The site posed a mixed chemical problem: a binder had to cover tryptophans and aliphatic side chains spread over strands and loops while accommodating the backbone groups, glutamates and arginines among them. The target was a molybdenum cofactor oxidoreductase dimerisation domain-containing protein from Bacillus, and the binder was a 63-residue minibinder with two helices joined by a loop.

Target sequence: MWAVSPNSMIVHPQNGQLIKHEVLDIFGWTWAENPIVSVEVSTDGGENWKEAIVEARKNVEWQKFSFRWLPKSAGEYLIIVRAFDSLGNCQPLTSRRNQVSRAMIFVQNSLDEKNLHPNID

Starting binder sequence: SSEAEEELEKIFEKLLIIIDEQSKEIKKESKSEEEADEKTQILFQKFNNLLSQIYLEWEKANQ

Predicted starting complex, target first:
Amino acid sequence: MWAVSPNSMIVHPQNGQLIKHEVLDIFGWTWAENPIVSVEVSTDGGENWKEAIVEARKNVEWQKFSFRWLPKSAGEYLIIVRAFDSLGNCQPLTSRRNQVSRAMIFVQNSLDEKNLHPNID
Amino acid sequence: SSEAEEELEKIFEKLLIIIDEQSKEIKKESKSEEEADEKTQILFQKFNNLLSQIYLEWEKANQ
Repeated sequence: MWAVSPNSMIVHPQNGQLIKHEVLDIFGWTWAENPIVSVEVSTDGGENWKEAIVEARKNVEWQKFSFRWLPKSAGEYLIIVRAFDSLGNCQPLTSRRNQVSRAMIFVQNSLDEKNLHPNID
Repeated sequence: SSEAEEELEKIFEKLLIIIDEQSKEIKKESKSEEEADEKTQILFQKFNNLLSQIYLEWEKANQ
């Protein structure tokens, strides 16, 4: 009976995805033997981290996280997600099977978006 | 729509129950912490790909 270390997965956005320059809902799932109590999201490759919303554990060891984010500018972003359990264990940045989850995305120039069709939410 | 979102959430919930059952089997059958971590990571990667693809198809259908 092995206590599995914290893990995470990013369901949206996917690695390589081209994203409109608007609010992005970053979400996915975390998993660990002990309850996950904190999830952090970085949108700048791990330089700065912010708290995500983490749903309470229910009948399964999987817990949803979500984070709403508006990119400051068009361009390339490296999104990283890091989960922490109730015992203080966390996903390491590198070199382990349970290392942090990553997605590289590309945010479109808003001028290009406007010029195609004025179809705004 | 909110109905489409509720349907997606139900699909994810069913899949997460399956993932949870499989991960418990891995923890039960593994002979070491390293084996459990390795097999669990393979399971996570497979289901991450599945959930991400399901979301992509749902998003296209509900733009």

All structures and binding effects described here were inferred by computation, not observed. Each variant was made from and compared with the best design so far, called the reference, which was initially the starting binder. Edits always refer to binder positions.

The predicted effect of E33->Y with S52->K on affinity was detrimental, and the reference was kept. On helix 2, the tyrosine preserved packing against target W2, reached A3 and hydrogen-bonded to S5. Farther along that helix, the lysine still engaged target Q14 but lacked the serine's hydrogen bond to the V11 backbone, and binder L51 lost contact with target V11. A long side chain may have fitted poorly beside this strand, although neither edit was tested alone.

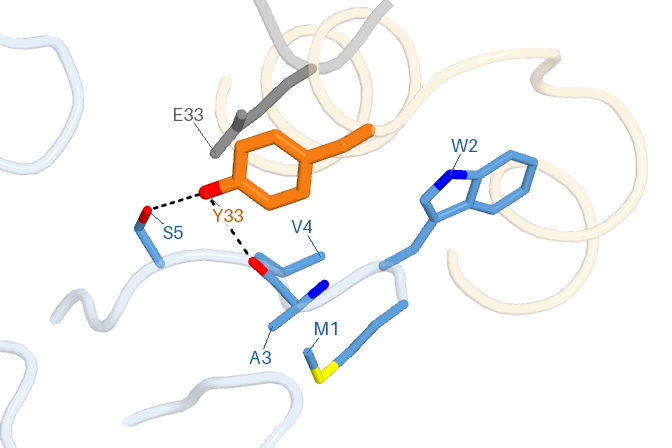
E33->Y is shown near target W2, A3 and S5, with the old side chain gray, the new one orange and target residues blue. Throughout, dashed lines are the polar contacts of just the one model drawn; the text follows the consensus of the predictions, so the two can differ.

For D37->E with Q41->F, the computed binding call was unchanged relative to the reference, and neither edit was retained. The aspartate on helix 2 had only grazed the target, whereas the longer glutamate reached target V4 and hydrogen-bonded to the S5 backbone. The phenylalanine still lay against target R97 but could not reproduce the glutamine's hydrogen bond to its backbone. The gain and loss may have offset each other.

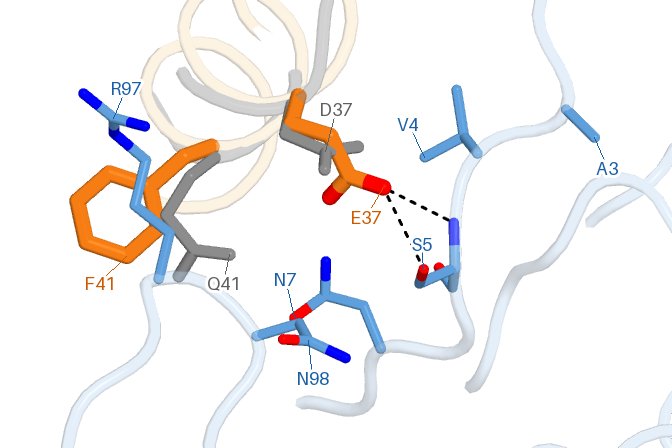
D37->E and Q41->F are shown with target V4, S5, N7 and R97.

Once S23->I and N48->G were introduced, binding was expected to increase, and this variant became the reference. On helix 1, the serine had contacted target W31, while the isoleucine spanned both W31 and V4, a nonpolar pair suited to a branched hydrocarbon. On helix 2, glycine gave up most of the asparagine's contact with target M9. Binder D20 switched its hydrogen bond from the target E61 backbone to W31, and binder K27 exchanged a salt bridge with target E61 for a hydrogen bond to the W2 backbone. Better nonpolar coverage was a plausible cause, but the credit belonged to the pair.

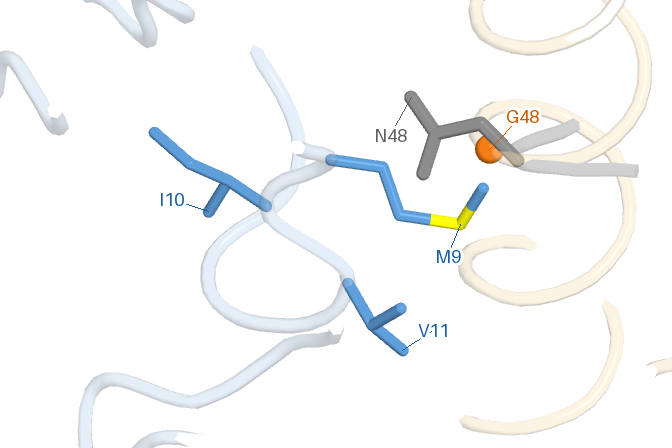
N48->G is shown beside target M9, I10 and V11.

The bottom line on I19->A with G48->N was that predicted binding was unaffected, so the reference stood. Alanine on helix 1 still reached target W62, which binder I23 now contacted too. The restored asparagine rested against target M9 and hydrogen-bonded to the I10 backbone, while binder D37 lost its hydrogen bonds to target S5. Neither a large side chain at position 19 nor glycine at position 48 appeared essential in this combination.

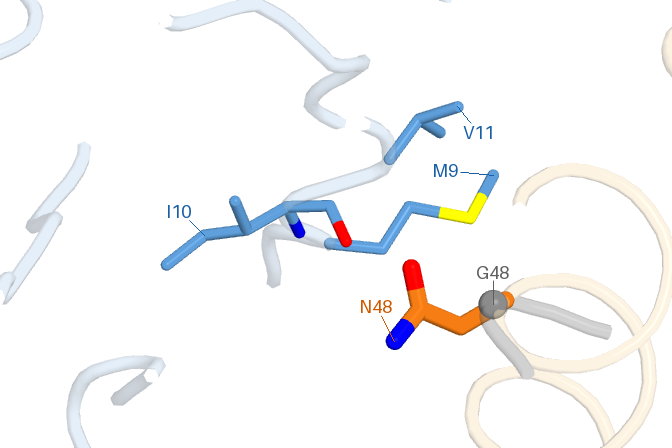
G48->N is shown beside target M9, I10 and V11.

The variant carrying Q41->N and G48->A was built from the reference and was predicted to be the weaker binder, so it was set aside. The glutamine had lain along target R97 and N98 and hydrogen-bonded to the Q99 backbone; the shorter asparagine engaged only R97, through packing and a backbone hydrogen bond. Alanine added contact with target M9. Elsewhere on helix 2, binder E34, D37 and S52 lost interactions with target R97, S5 and V11, respectively, suggesting that the helix was less well seated.

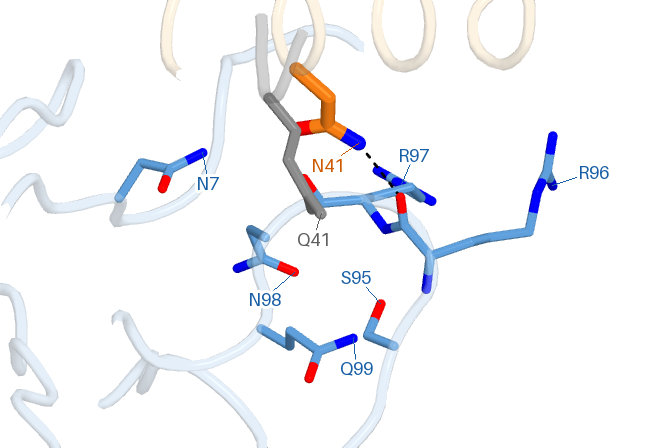
Q41->N is shown with target N7, R97, N98 and Q99.

The modelled effect of F44->Y with L56->K on affinity was strongly detrimental, and both edits were dropped. In the middle of helix 2, the phenylalanine had nestled among target N7, S8, M9, W31 and W62. Tyrosine kept only the tryptophans, and the binder shifted on the target. The lysine contacted target Q14, as the leucine had. The likelier explanation was that the site had no room for the added hydroxyl, though a cost from the new charge could not be excluded.

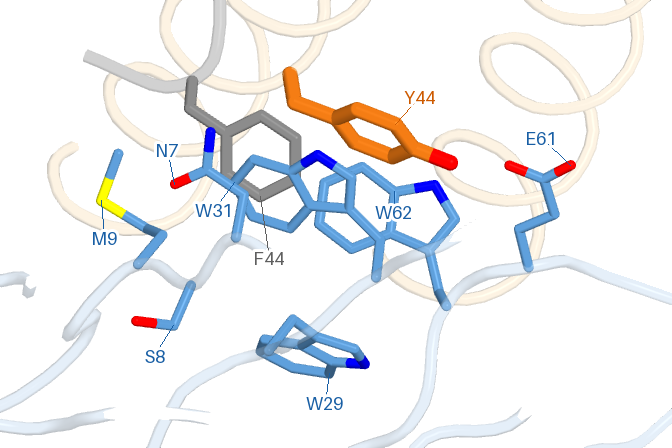
F44->Y is shown among target N7, S8, M9, W31 and W62.

For K27->N with S30->T, the computed call was no change in binding, and the reference remained. The lysine on helix 1 had contacted target W2 and V4, hydrogen-bonded to the W2 backbone and formed a salt bridge with target E33. Asparagine retained only the packing against W2. In the binder's loop, however, threonine formed hydrogen bonds with target W2, which the serine had scarcely reached. These may have compensated for the loss of the lysine.

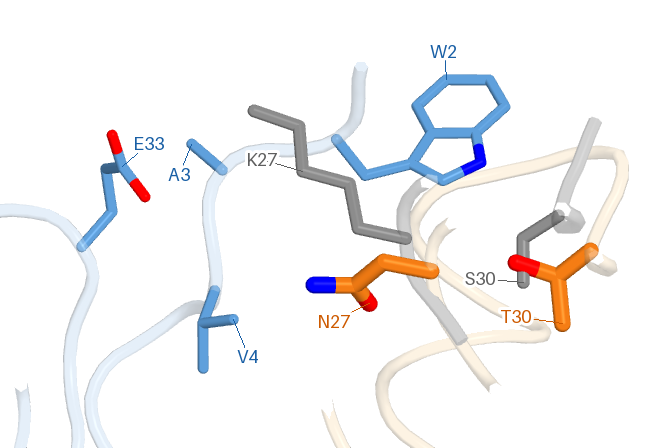
K27->N and S30->T are shown with target W2, A3, V4 and E33.

With E33->R and Q41->G in place, binding was expected to increase, and both edits were carried into a new reference. At the start of helix 2, arginine stayed against target W2 and replaced the glutamate's hydrogen bond to S5 with one to the A3 backbone. A guanidinium group generally suits both aromatic rings and backbone carbonyls. Glycine surrendered nearly all of the glutamine's contacts, while binder E38 gained a salt bridge with target R97. Removing the side chain may have let that arginine settle differently, but the contributions of the two edits were not separated.

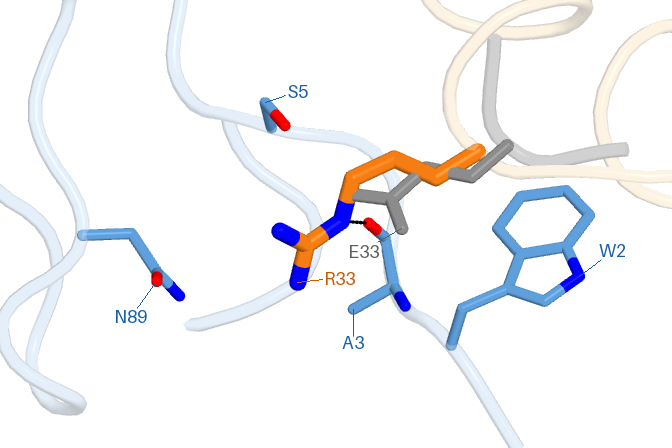
E33->R is shown with target W2, A3, S5 and N89.

On balance, E34->L with F44->L left predicted binding unaffected, and the variant was not adopted. Position 34 remained at the fringe of target R96. Leucine at position 44 held target N7, M9 and W62 but no longer reached S8 or W31, and binder E38 lost its salt bridge with target R97. The central site thus seemed to tolerate a smaller nonpolar residue better than it had the larger, more polar tyrosine.

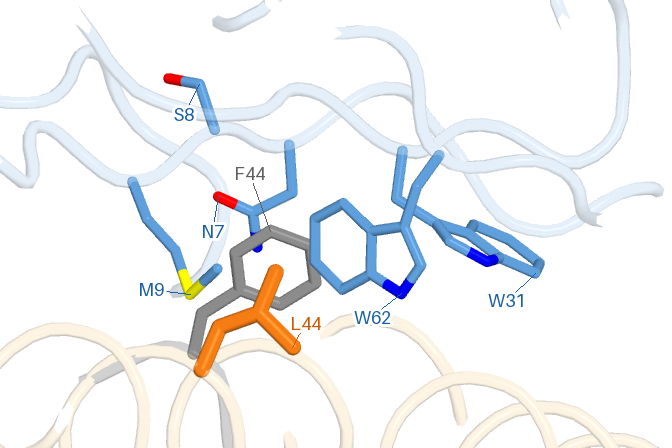
F44->L is shown among target N7, S8, M9, W31 and W62.

Built from the same reference, the S32->D and R33->M variant was modelled as neither stronger nor weaker and was not kept. Loop position 32 made only glancing contact with target W2 as either residue. Methionine preserved packing against that tryptophan without the hydrogen bond to the target A3 backbone, and the salt bridge from binder E38 to target R97 again disappeared. A long, flexible side chain against the ring may therefore have mattered more than a positive charge.

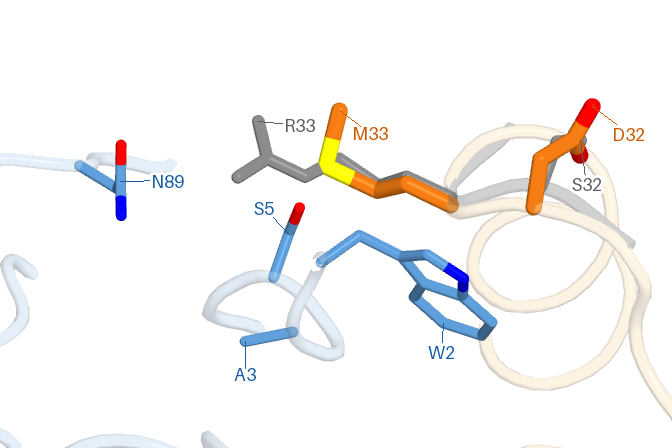
R33->M and S32->D are shown with target W2, A3, S5 and N89.

The predicted effect of K27->H with R33->L on affinity was severely detrimental, leaving the reference in place. Histidine kept the lysine's contacts with target W2 and V4, but the salt bridge with target E33 became a hydrogen bond. Leucine lay against target W2 and lost the bond to A3, as methionine had. These modest changes did not account for so large a drop. Poor fit of the less flexible side chains, or the removal of both positive charges together, may have contributed.

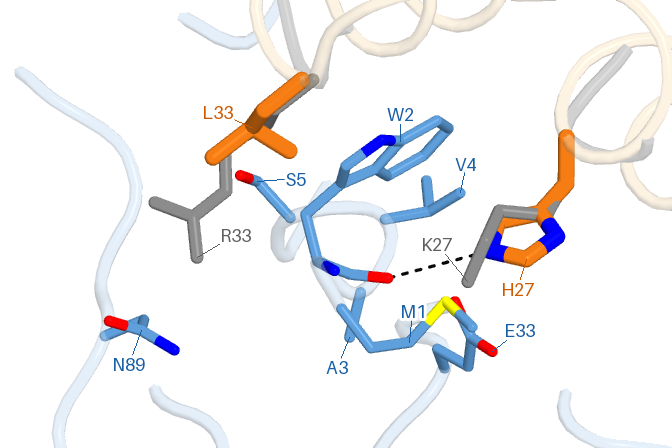
K27->H and R33->L are shown with target W2, A3, V4 and E33.

For K24->D with S52->Y, the computed call was greatly weakened binding, and the edits were discarded. The lysine on helix 1 had rested on target W31 and formed a salt bridge with E61; aspartate made no lasting contact and brought a negative charge toward that glutamate. Tyrosine touched target Q14 but lost the serine's packing against V11 and its hydrogen bonds to the I10 and V11 backbone. Both bulky replacements of binder S52 had now accompanied declines, consistent with limited space there, although the charge reversal could also have been responsible here.

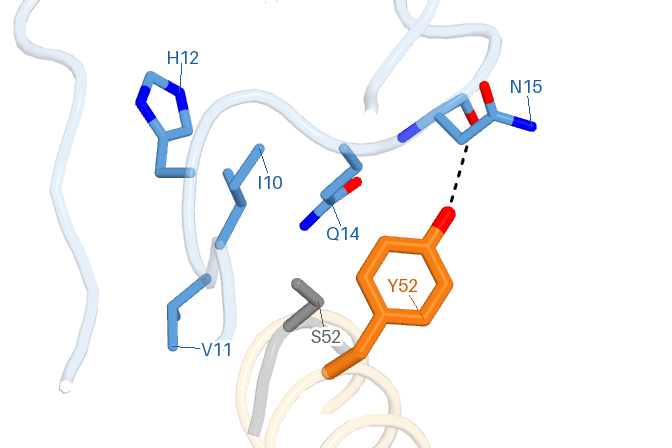
S52->Y is shown with target I10, V11, H12 and Q14.

Once R33->L and L51->E were combined, binding was expected to decrease sharply, and the reference was retained. Leucine contacted target W2 and V4 but made no hydrogen bond to A3. Late in helix 2, glutamate stayed against target V11 and gained a hydrogen bond to W29, while binder K24 lost its salt bridge with target E61. Placing a carboxylate on this nonpolar patch may have cost more in lost hydration than the bond returned. Leucine at position 33 was also suspect, having appeared in both this and an earlier large decline.

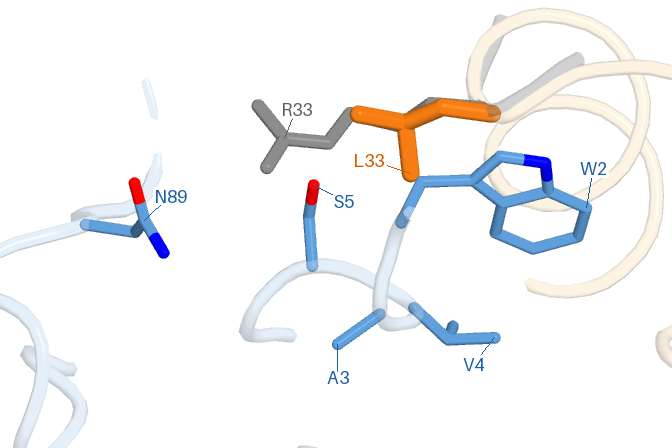
R33->L is shown with target W2, A3, V4 and S5.

The bottom line on E38->D with T40->V was improved predicted binding, and this variant became the reference. On helix 2, the shorter aspartate moved the salt bridge from target R97 to R96 while staying against R97, and binder E34 gained packing and a backbone hydrogen bond with target R96. Valine, which has a methyl in place of threonine's hydroxyl, settled against target V4, previously only brushed. Together these changes apparently outweighed the loss of binder K24's salt bridge with target E61 and binder S52's hydrogen bond to target V11.

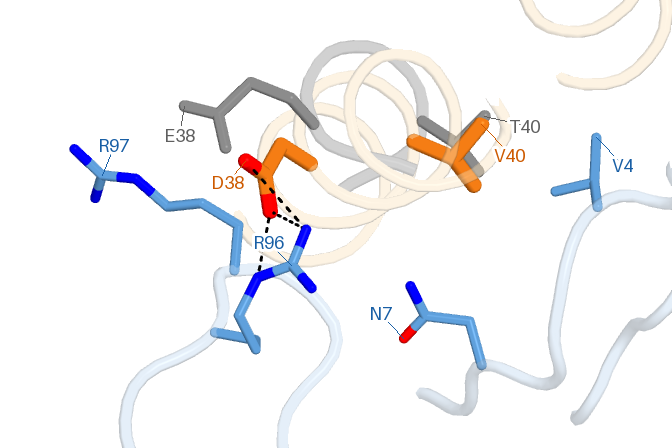
E38->D and T40->V are shown with target V4, N7, R96 and R97.

The E34->Q and F44->V variant, built from this new reference, was predicted to bind neither more nor less strongly and was not carried forward. Glutamine engaged target R96 as glutamate had, as expected for a hydrogen bond made through the backbone. Valine, like leucine before it, retained target N7, M9 and W62 while releasing S8 and W31. New contacts from helix 1 to target N59 and V60 may have helped make up the difference.

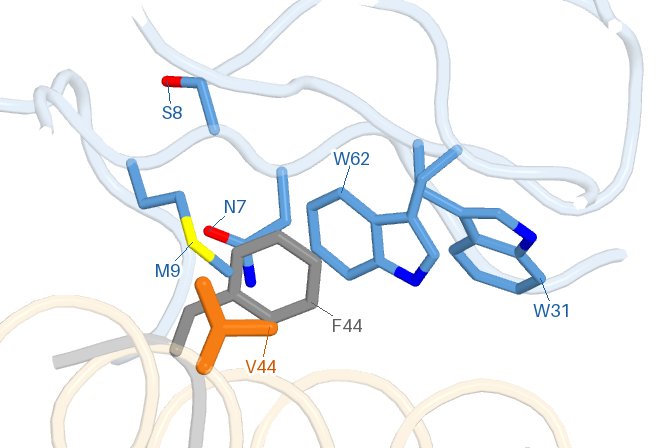
F44->V is shown among target N7, S8, M9, W31 and W62.

The computed effect of A36->V with L51->W on affinity was strongly detrimental, and the reference stood. Both larger residues on helix 2 added contacts: valine reached target V4 as well as W2, and tryptophan reached target M9 as well as V11 and W29. However, binder K27 lost its packing and hydrogen bond with target W2, and binder L16 lost its backbone hydrogen bond to target W62. Extra bulk on one helix may have pushed the other away from its partners.

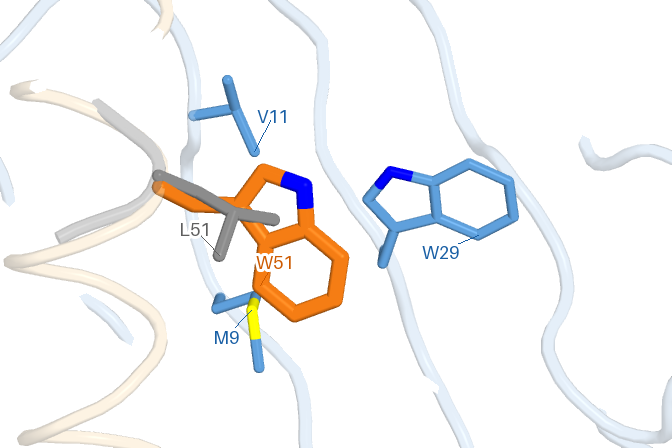
L51->W is shown with target M9, V11 and W29.

For L16->G with A36->I, the modelled call was greatly weakened binding, and neither edit was kept. The leucine on helix 1 had covered target W29 and W62, whereas glycine only skimmed V60 and W62 and would also tend to destabilize a helix. Isoleucine contacted target V4 instead of W2, and binder K27 again lost its hold on target W2. That recurring loss suggested crowding by branched residues at position 36, but its cost could not be separated from that of removing the leucine.

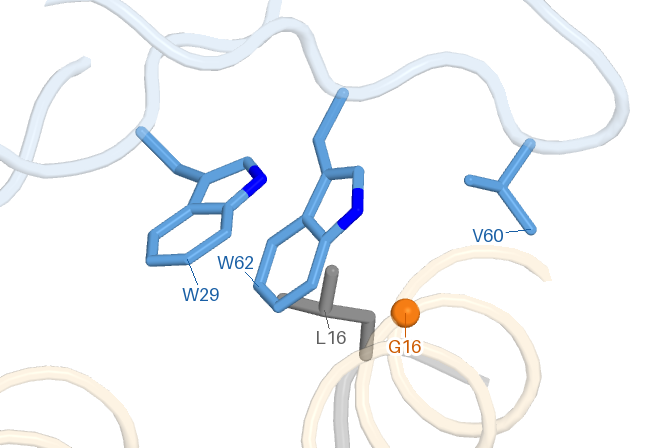
L16->G is shown with target W29, V60 and W62.

The best design overall was the reference carrying S23->I, E33->R, E38->D, T40->V, Q41->G and N48->G. It was predicted to bind far better than the starting binder, and its interface was modelled with confidence.

Final binder sequence: SSEAEEELEKIFEKLLIIIDEQIKEIKKESKSREEADDKVGILFQKFGNLLSQIYLEWEKANQ

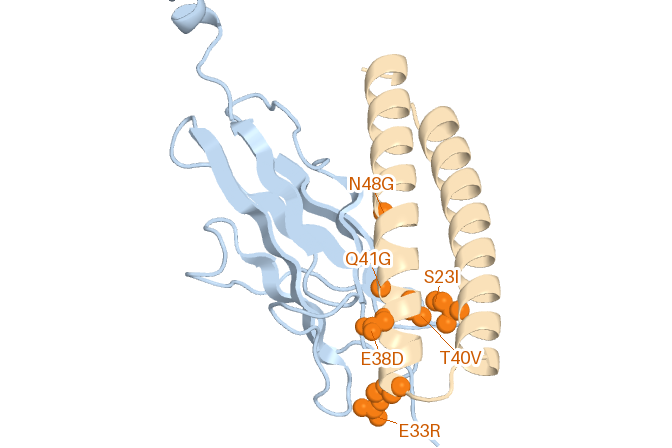
The whole final complex is shown with the target pale blue, the binder pale orange and the side chains that differ from the start as orange spheres.

Overall, the predictions favored a nonpolar face of moderate bulk. Binder F12, L16, I19 and I23 covered target W29, W31 and W62, binder V40 met target V4, and binder L51 and Y55 lay over the strands around target V11. Binder position 44 suited phenylalanine, with leucine or valine tolerated, and glycine was acceptable at positions 41 and 48. Around this core, the favored design placed binder K27 against target W2 and E33, a long, flexible residue such as arginine at position 33 against target W2, binder D37 beside target S5, and binder D38 against target R96 and R97.

The predictions also favored keeping binder A36 and S52 small. They disfavored variants with tyrosine at position 44, glutamate or tryptophan at 51, leucine or tyrosine at 33, histidine at 27, aspartate at 24 or glycine at 16, although each was tested only alongside another edit. Added contacts alone did not ensure better predicted binding, and the favored side chains were those that appeared to let both helices stay seated.